Scientist: The target is a DeoR family transcriptional regulator from Klebsiella pneumoniae, and the site is a patch of loops with a neighbouring helix. The binder is a 69-residue minibinder.

Target sequence: MQSEEKQAIGALAASHIAKNSCIYLDAGTTTLALARAILDRNDLQVVTNDFEITQLLIDASQCGVIHTGGTLCRENRSCVGESAARTLRHLAIDTAFISASGWDSRGIFTPDENKVTVKETVSQVSARSILLCDSSKYNQVATFMALPLTRFTTIITDRHLSDAAASHIARHACEVLRAG

Starting binder sequence: MTEQERRQAMAARTRQTIAEYKAFVDEERRILEDNGNPSDDEVQELAELEAGFVRAAANLLAYIAELEA

Structure prediction before any mutation:
């Protein structure tokens, strides 16, 4: 993990958050970096399935927070499963910030089928989705594609993503921003 | 579902993931080859895509071997 890259991604992502909006922060360290970048906001409702993000926002922010609940994924300190998805289906989210274990020009990937349901559901209930994923995860493919890359309006990654990869993604999927 | 059945299903799904990735790469190659005047960037994009596939396929095949061991 390159904490400078994740910090840059988080900072750029924060500039995409409209006033008085409801956002979703997916579980992950890149989205945690975004959470650290919005601690001074007092106009946000934050939905998340991540316990680290929840604790940070409780301790250091004035944000409203809804934790999805669900079946505990102890290893990732988050919740997954149908119960989490059911909570999400009752919400209208302005912007979802989604993370991934791996991604390529086709989509985002995970080895854990239980994470697919939550990511699909949040994408369905959100007005737009933004991928936050550092370039070290690019071309890391796992068994399950959770979402096609075309589901995102924007990808925010770091400056180490090659020009060729950025150009290919922009032509076939969506805008790519390279923070840092 | 037994653990053995779960591992076999995961291995089968992972083989399908490799096949889908290969089909994507093959289509991108065909598109570039049909382009009469591809830019340097387009050539480089395909090269990076093909290298990415080789690395990803190797990792996924190793995972399949672990599942089937």
């Amino acid at each position: 993990m390159q904490s400078e890259e994740k910090q840059a991604i988080g900072a750029l992502a924060a500039s995409h958050i409209a006033k008085n909006s409801c956002i979703y922060l997916d579980a992950g360290t890149t989205t945690l970096a975004l959470a650290r970048a919005i601690l001074d906001r007092n106009d946000l409702q934050v939905v998340t399935n991540d316990f680290e993000i929840t604790q940070l926002l409780i301790d250091a922010s004035q944000c409203g927070v809804i934790h999805t609940g669900g079946t505990l994924c102890r290893e990732n300190r988050s919740c997954v499963g149908e119960s989490a998805a059911r909570t999400l289906r009752h919400l209208a989210i302005d912007t979802a910030f989604i993370s991934a274990s791996g991604w390529d020009s086709r989509g985002i990937f995970t080895p854990d089928e239980n994470k697919v349901t939550v990511k699909e559901t949040v994408s369905q209930v959100s007005a737009r989705s933004i991928l936050l994923c550092d370039s070290s995860k690019y071309n890391q493919v796992a068994t399950f594609m959770a979402l096609p890359l075309t589901r995102f309006t924007t990808i925010i990654t770091d400056r180490h993503l090659s020009d060729a990869a950025a150009s290919h993604i922009a032509r076939h999927a969506c805008e790519v921003l390279r923070a840092g | 579902m037994t653990e053995q059945e779960r591992r076999q299903a995961m291995a089968a799904r992972t083989r399908q993931t490799i096949a889908e990735y290969k089909a994507f790469v093959d289509e991108e190659r065909r598109i570039l080859e049909d382009n009469g005047n591809p830019s340097d960037d387009e050539v480089q994009e395909l090269a990076e895509l093909e290298a990415g596939f080789v690395r990803a396929a190797a990792n996924l095949l190793a995972y399949i071997a672990e599942l089937e061991a």

How do they meet?

Colleague: Two binder helices lie against the target's Y138 to F144 stretch, its loop around R106, and its S162 to H172 segment, which is mostly helical. All the structures and effects on binding here come from computation, not measurement.

Scientist: The first trial is E45A, in binder helix 2. The glutamate rests against target A164 and H168, hydrogen bonds to S167 and the H168 backbone, and forms a salt bridge with R171. What happens?

Colleague: It ranks far better and becomes the parent sequence, the one that further mutations build on. Alanine keeps only the packing against A164 and H168, while binder D41 gains contact with A164. A small side chain may let the helices settle together, and the glutamate's polar bonds may not have repaid the cost of shedding water.

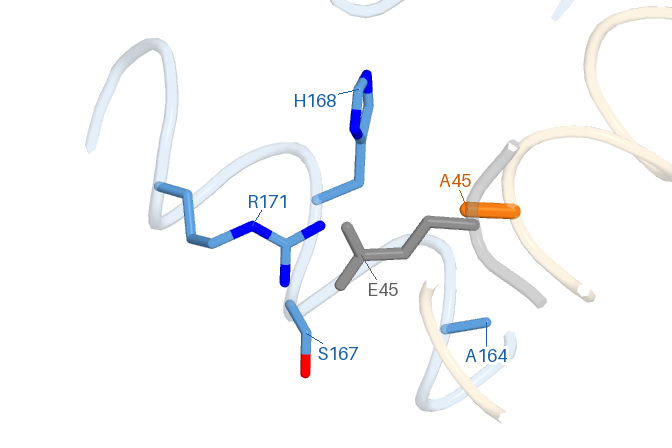
E45A beside target A164, S167, H168 and R171, with the old side chain gray, the new one orange and target residues blue. These views use one predicted model apiece and draw its polar contacts as dashes; the text counts only contacts that most of the models share.

Scientist: What about L60Y, further along helix 2, where leucine leans on target A142?

Colleague: By the model, that variant is far less likely to bind. It has no reliable placement on the target, so I can only infer that tyrosine fits the leucine's space poorly.

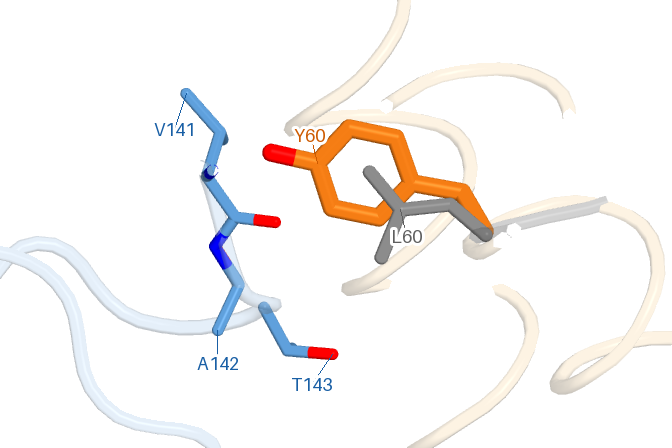
L60Y laid onto the parent's pose, near target V141, A142 and T143.

Scientist: Next is Q44F/G52Y, both in helix 2. Q44 contacts target A164, and G52 just grazes target N139.

Colleague: The pair ranks far worse, and its bound arrangement is uncertain. A ring in place of glycine could crowd the target loop, but either mutation might be responsible.

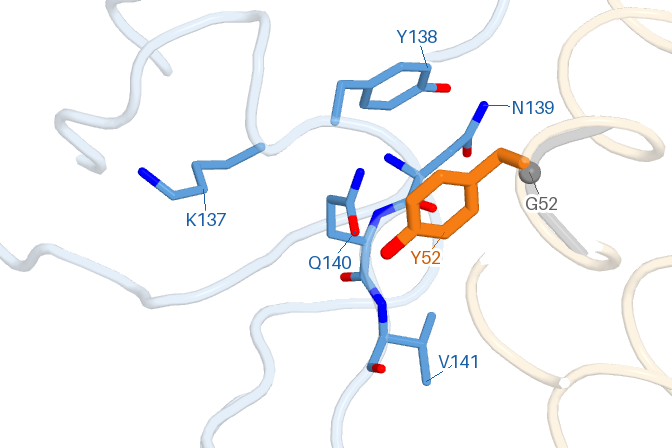
G52Y overlaid on the parent's pose, alongside target K137 through V141.

Scientist: And F24A/R55H? In helix 1, F24 lies against target R106, while R55 in helix 2 skims target Y138, N139 and Q140.

Colleague: This ranks far below the parent sequence. A24 hardly reaches R106, and H55 retains faint contact with N139 and Q140. Aromatic rings pack well against arginine's flat charged group, so losing the ring is a plausible cause, though R55H may contribute.

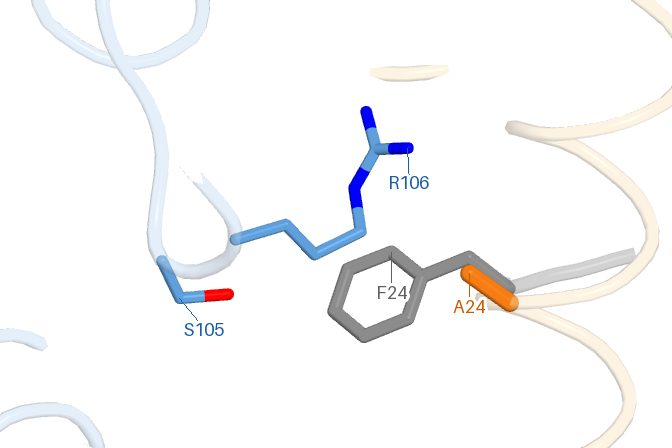
F24A with target S105 and R106.

Scientist: A56L changes a helix 2 alanine that only brushes target V141. How does it fare?

Colleague: Binding becomes much less likely, by the model, and no dependable complex emerges. The light contact may mark a tight gap with no room for leucine.

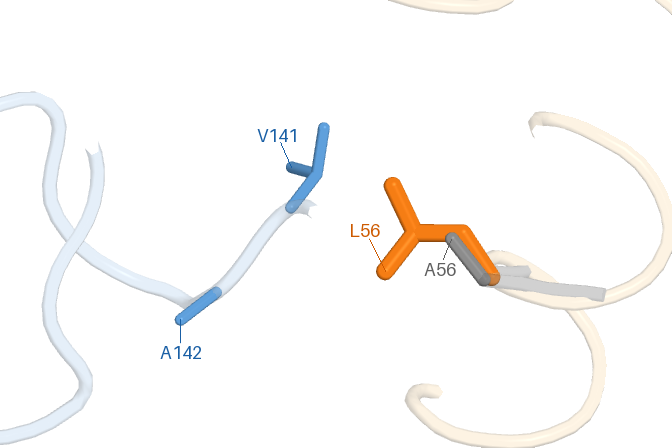
A56L placed on the parent's pose, next to target V141 and A142.

Scientist: What does F24L do to the binder, replacing the ring that meets target R106?

Colleague: It ranks far worse, with no trustworthy pose to inspect. Leucine is hydrophobic too, which suggests that this position needs the ring's flat shape or reach as well.

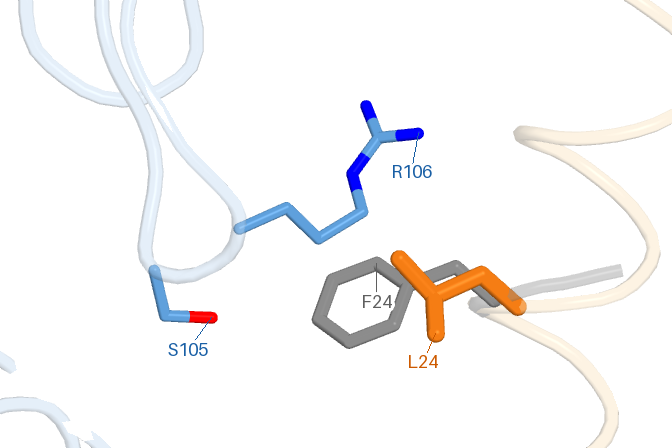
F24L superimposed on the parent's pose, by target S105 and R106.

Scientist: Then comes G52Q/L60T. Binder G52 has marginal contact with target N139, and L60 sits against target A142.

Colleague: The model makes this one far less likely to bind and cannot place it with confidence. Glutamine may crowd the loop, or the shorter, more polar threonine may give up useful packing. The trial does not separate them.

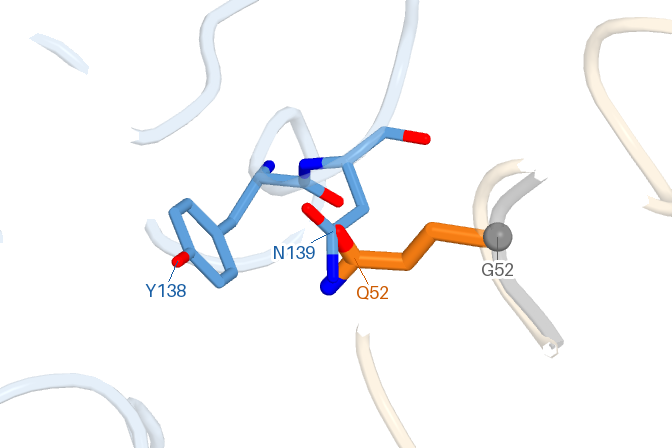
G52Q laid onto the parent's pose, near target Y138 and N139.

Scientist: How about F24Y/A56S? Again, binder F24 rests on target R106, and A56 lightly touches target V141.

Colleague: It ranks better, so both mutations join E45A in the parent sequence. Y24 stays against R106 and adds a hydrogen bond to target H168. S56 hydrogen bonds to the target backbone at N139 and V141, while binder Y21 loses its R106 contact. Each new hydroxyl seems to find a partner with little added bulk, although neither can take the credit alone.

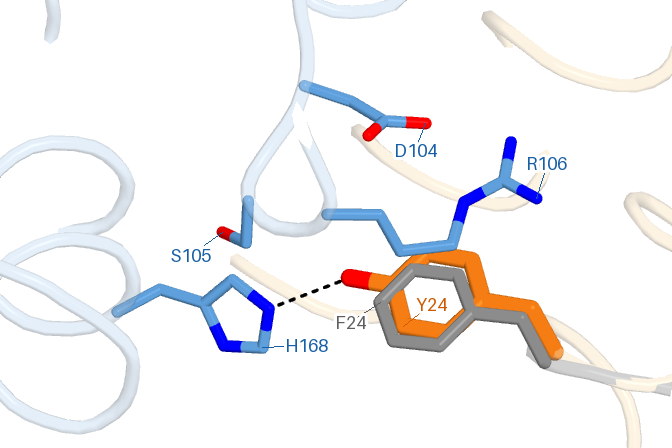
F24Y among target D104, S105, R106 and H168.

Scientist: The next trial is Y21I/A45L. In helix 1, Y21 now hydrogen bonds to the target's N139 backbone and lies against V141. Binder A45 meets target A164 and H168.

Colleague: That combination ranks far worse. I21 keeps the V141 contact but loses the hydrogen bond. L45 additionally reaches target A165, and binder Y24 loses its bond to H168. The missing hydroxyl could matter, as could leucine nudging the helices apart.

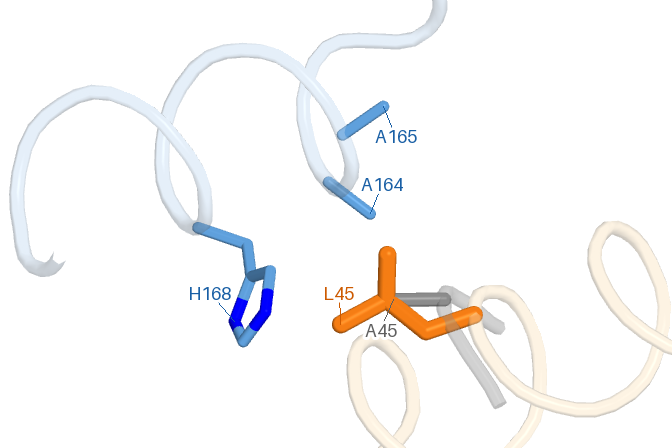
A45L facing target A164, A165 and H168.

Scientist: What of Y24Q, given that this binder tyrosine engages both target R106 and H168?

Colleague: The variant is less likely to bind, by the model. Glutamine packs against R106 and even hydrogen bonds to it, but the link to H168 is gone. Together with the alanine and leucine variants, this points to a preference for an aromatic ring.

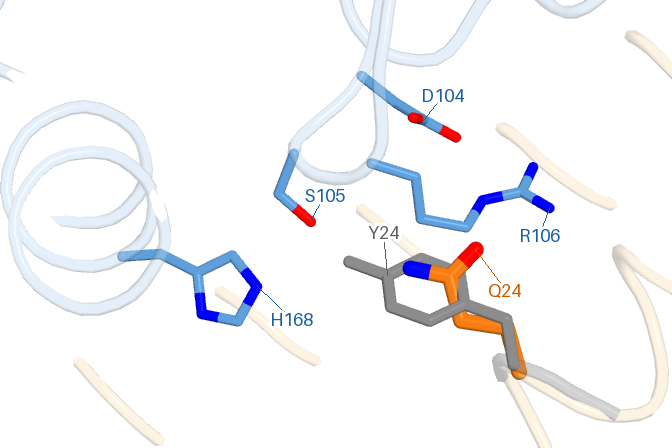
Y24Q with target D104, S105, R106 and H168.

Scientist: Consider Y21K/E48Y. Binder Y21 contacts target N139 and V141. E48, in helix 2, hydrogen bonds to target S162 and, through its own backbone, to N139.

Colleague: The ranking is far worse, and the model settles on no convincing complex. Lysine may bring an unwelcome charge beside V141, or tyrosine may be too large near S162, but their effects cannot be told apart.

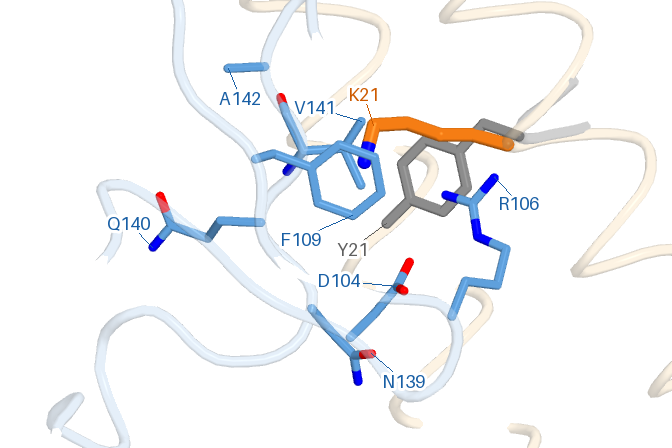
Y21K overlaid on the parent's pose, amid target D104, R106, F109 and N139 through A142.

Scientist: And S56D, at the binder serine that bonds to the target backbone at N139 and V141?

Colleague: By the model, it is much less likely to bind, and its contacts cannot be read reliably. Aspartate is larger, charged and normally unable to donate a side-chain hydrogen bond. As with leucine here, I suspect the space suits only a small residue.

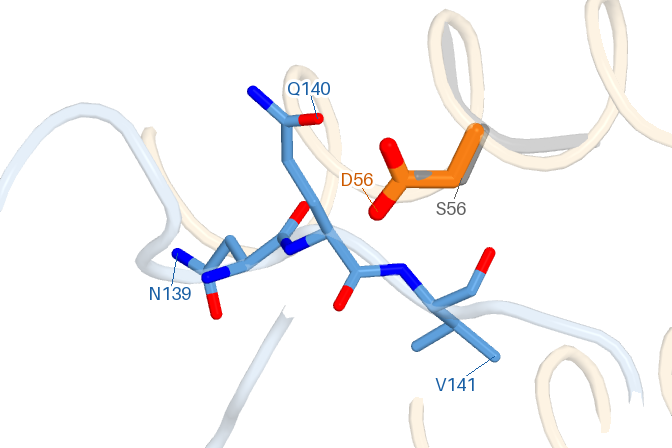
S56D placed on the parent's pose, beside target N139, Q140 and V141.

Scientist: R13H alters a helix 1 arginine lying across target T143 and F144. What follows?

Colleague: It ranks about the same, so the parent sequence keeps arginine. Histidine touches the same two residues, and binder Y21 regains contact with target R106. Packing here apparently does not depend on arginine's length or full charge.

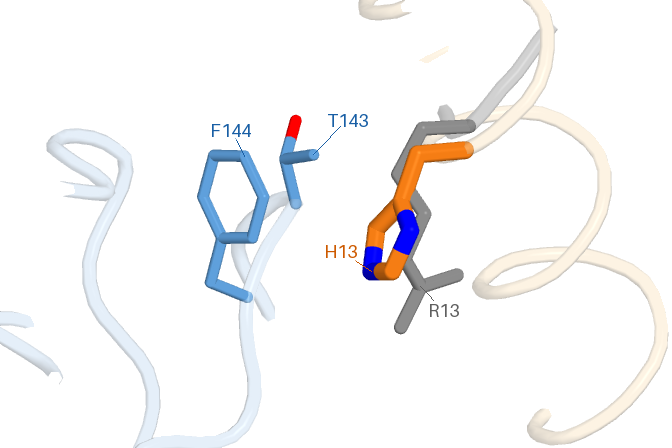
R13H next to target T143 and F144.

Scientist: What about E48I? That binder glutamate has its bond to target S162 and its backbone bond to target N139.

Colleague: Isoleucine ranks worse. The backbone bond survives, but the S162 bond is lost. Binder Y21 picks up target R106 and binder L60 picks up target V141, yet that extra packing seems not to make up for losing the glutamate.

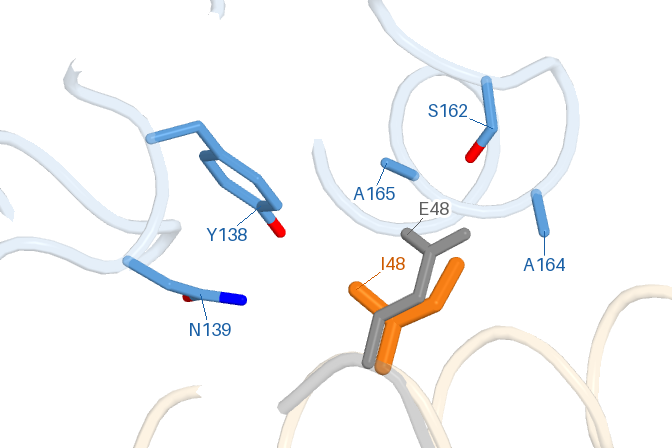
E48I near target Y138, N139, S162, A164 and A165.

Scientist: Y63W swaps a helix 2 tyrosine that scarcely reaches target T143. How does that compare?

Colleague: The ranking is essentially unchanged, and the mutation is not carried forward. Tryptophan makes the same glancing contact, so this position probably lies at the rim of the interface.

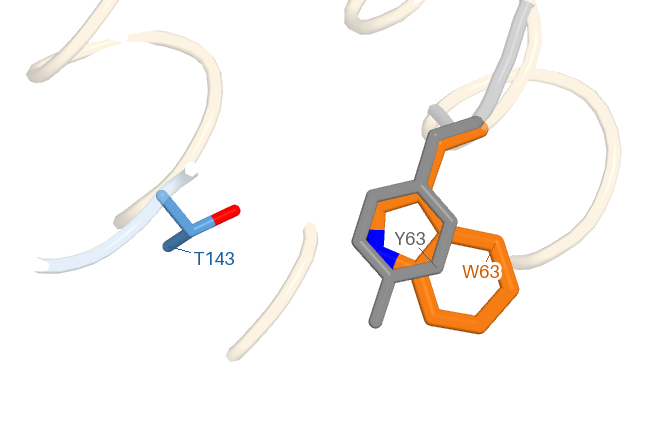
Y63W beside target T143.

Scientist: And E48Q, putting an amide on the binder residue that bonds to target S162 and N139?

Colleague: It is less likely to bind, by the model. Q48 keeps the S162 bond but loses the backbone bond to N139. Binder Y24 also loses its bond to target H168, and binder A45 comes away from A164 and H168. Since isoleucine also falls short, glutamate may help seat the binder in a way that neither bond ensures alone.

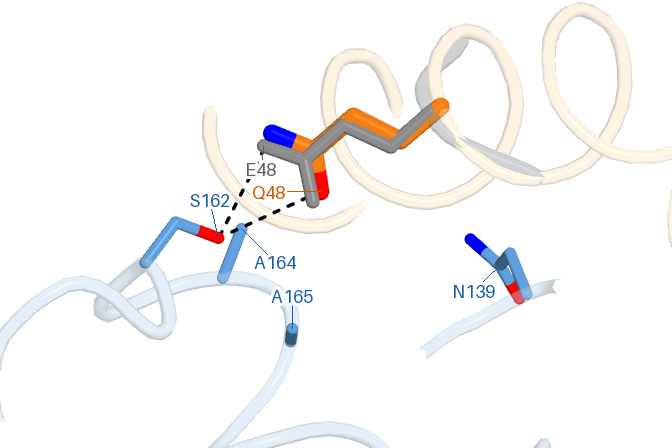
E48Q with target N139, S162, A164 and A165.

Scientist: Where does that leave the design?

Colleague: The best overall carries F24Y/E45A/A56S. It ranks far better than the start, and its interface is predicted with confidence.

Final binder sequence: MTEQERRQAMAARTRQTIAEYKAYVDEERRILEDNGNPSDDEVQALAELEAGFVRSAANLLAYIAELEA

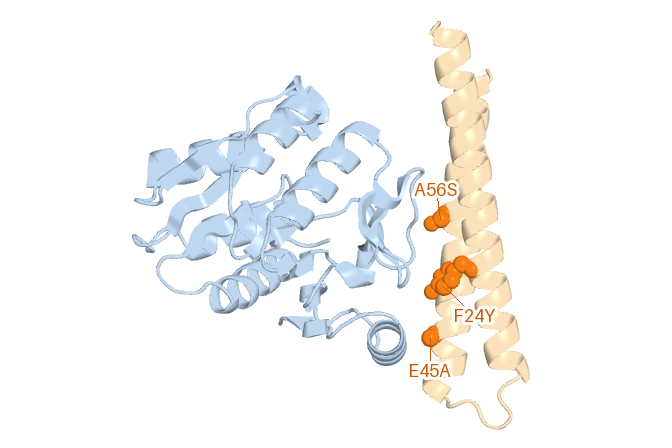
The whole final complex, with the target pale blue, the binder pale orange and side chains that differ from the start as orange spheres.

Scientist: What does this target want from a binder?

Colleague: The predictions favor small side chains at two places on binder helix 2: alanine at 45, against target A164 and H168, and serine at 56, bonding to the target backbone at N139 and V141. They favor an aromatic ring at binder position 24 against target R106, with tyrosine also reaching H168, though its gain is seen only together with S56. At binder position 48, near target S162, glutamate is preferred over glutamine or isoleucine.

Binder Y21 against target V141 and L60 against target A142 also look worth keeping, although Y21 changes only in paired mutations. Binder M10 meets target F144, and T14 and T17 hydrogen bond to target T143, but no trial tests them. Binder positions 13 and 63 each tolerate the one substitution tried.

The predictions argue against bulk or negative charge at 56, glutamate at 45, tyrosine at 60 and removing the ring at 24. Less certainly, they disfavor larger residues in place of G52. At this site, a side chain that fits the space appears to matter more than one that makes more contacts.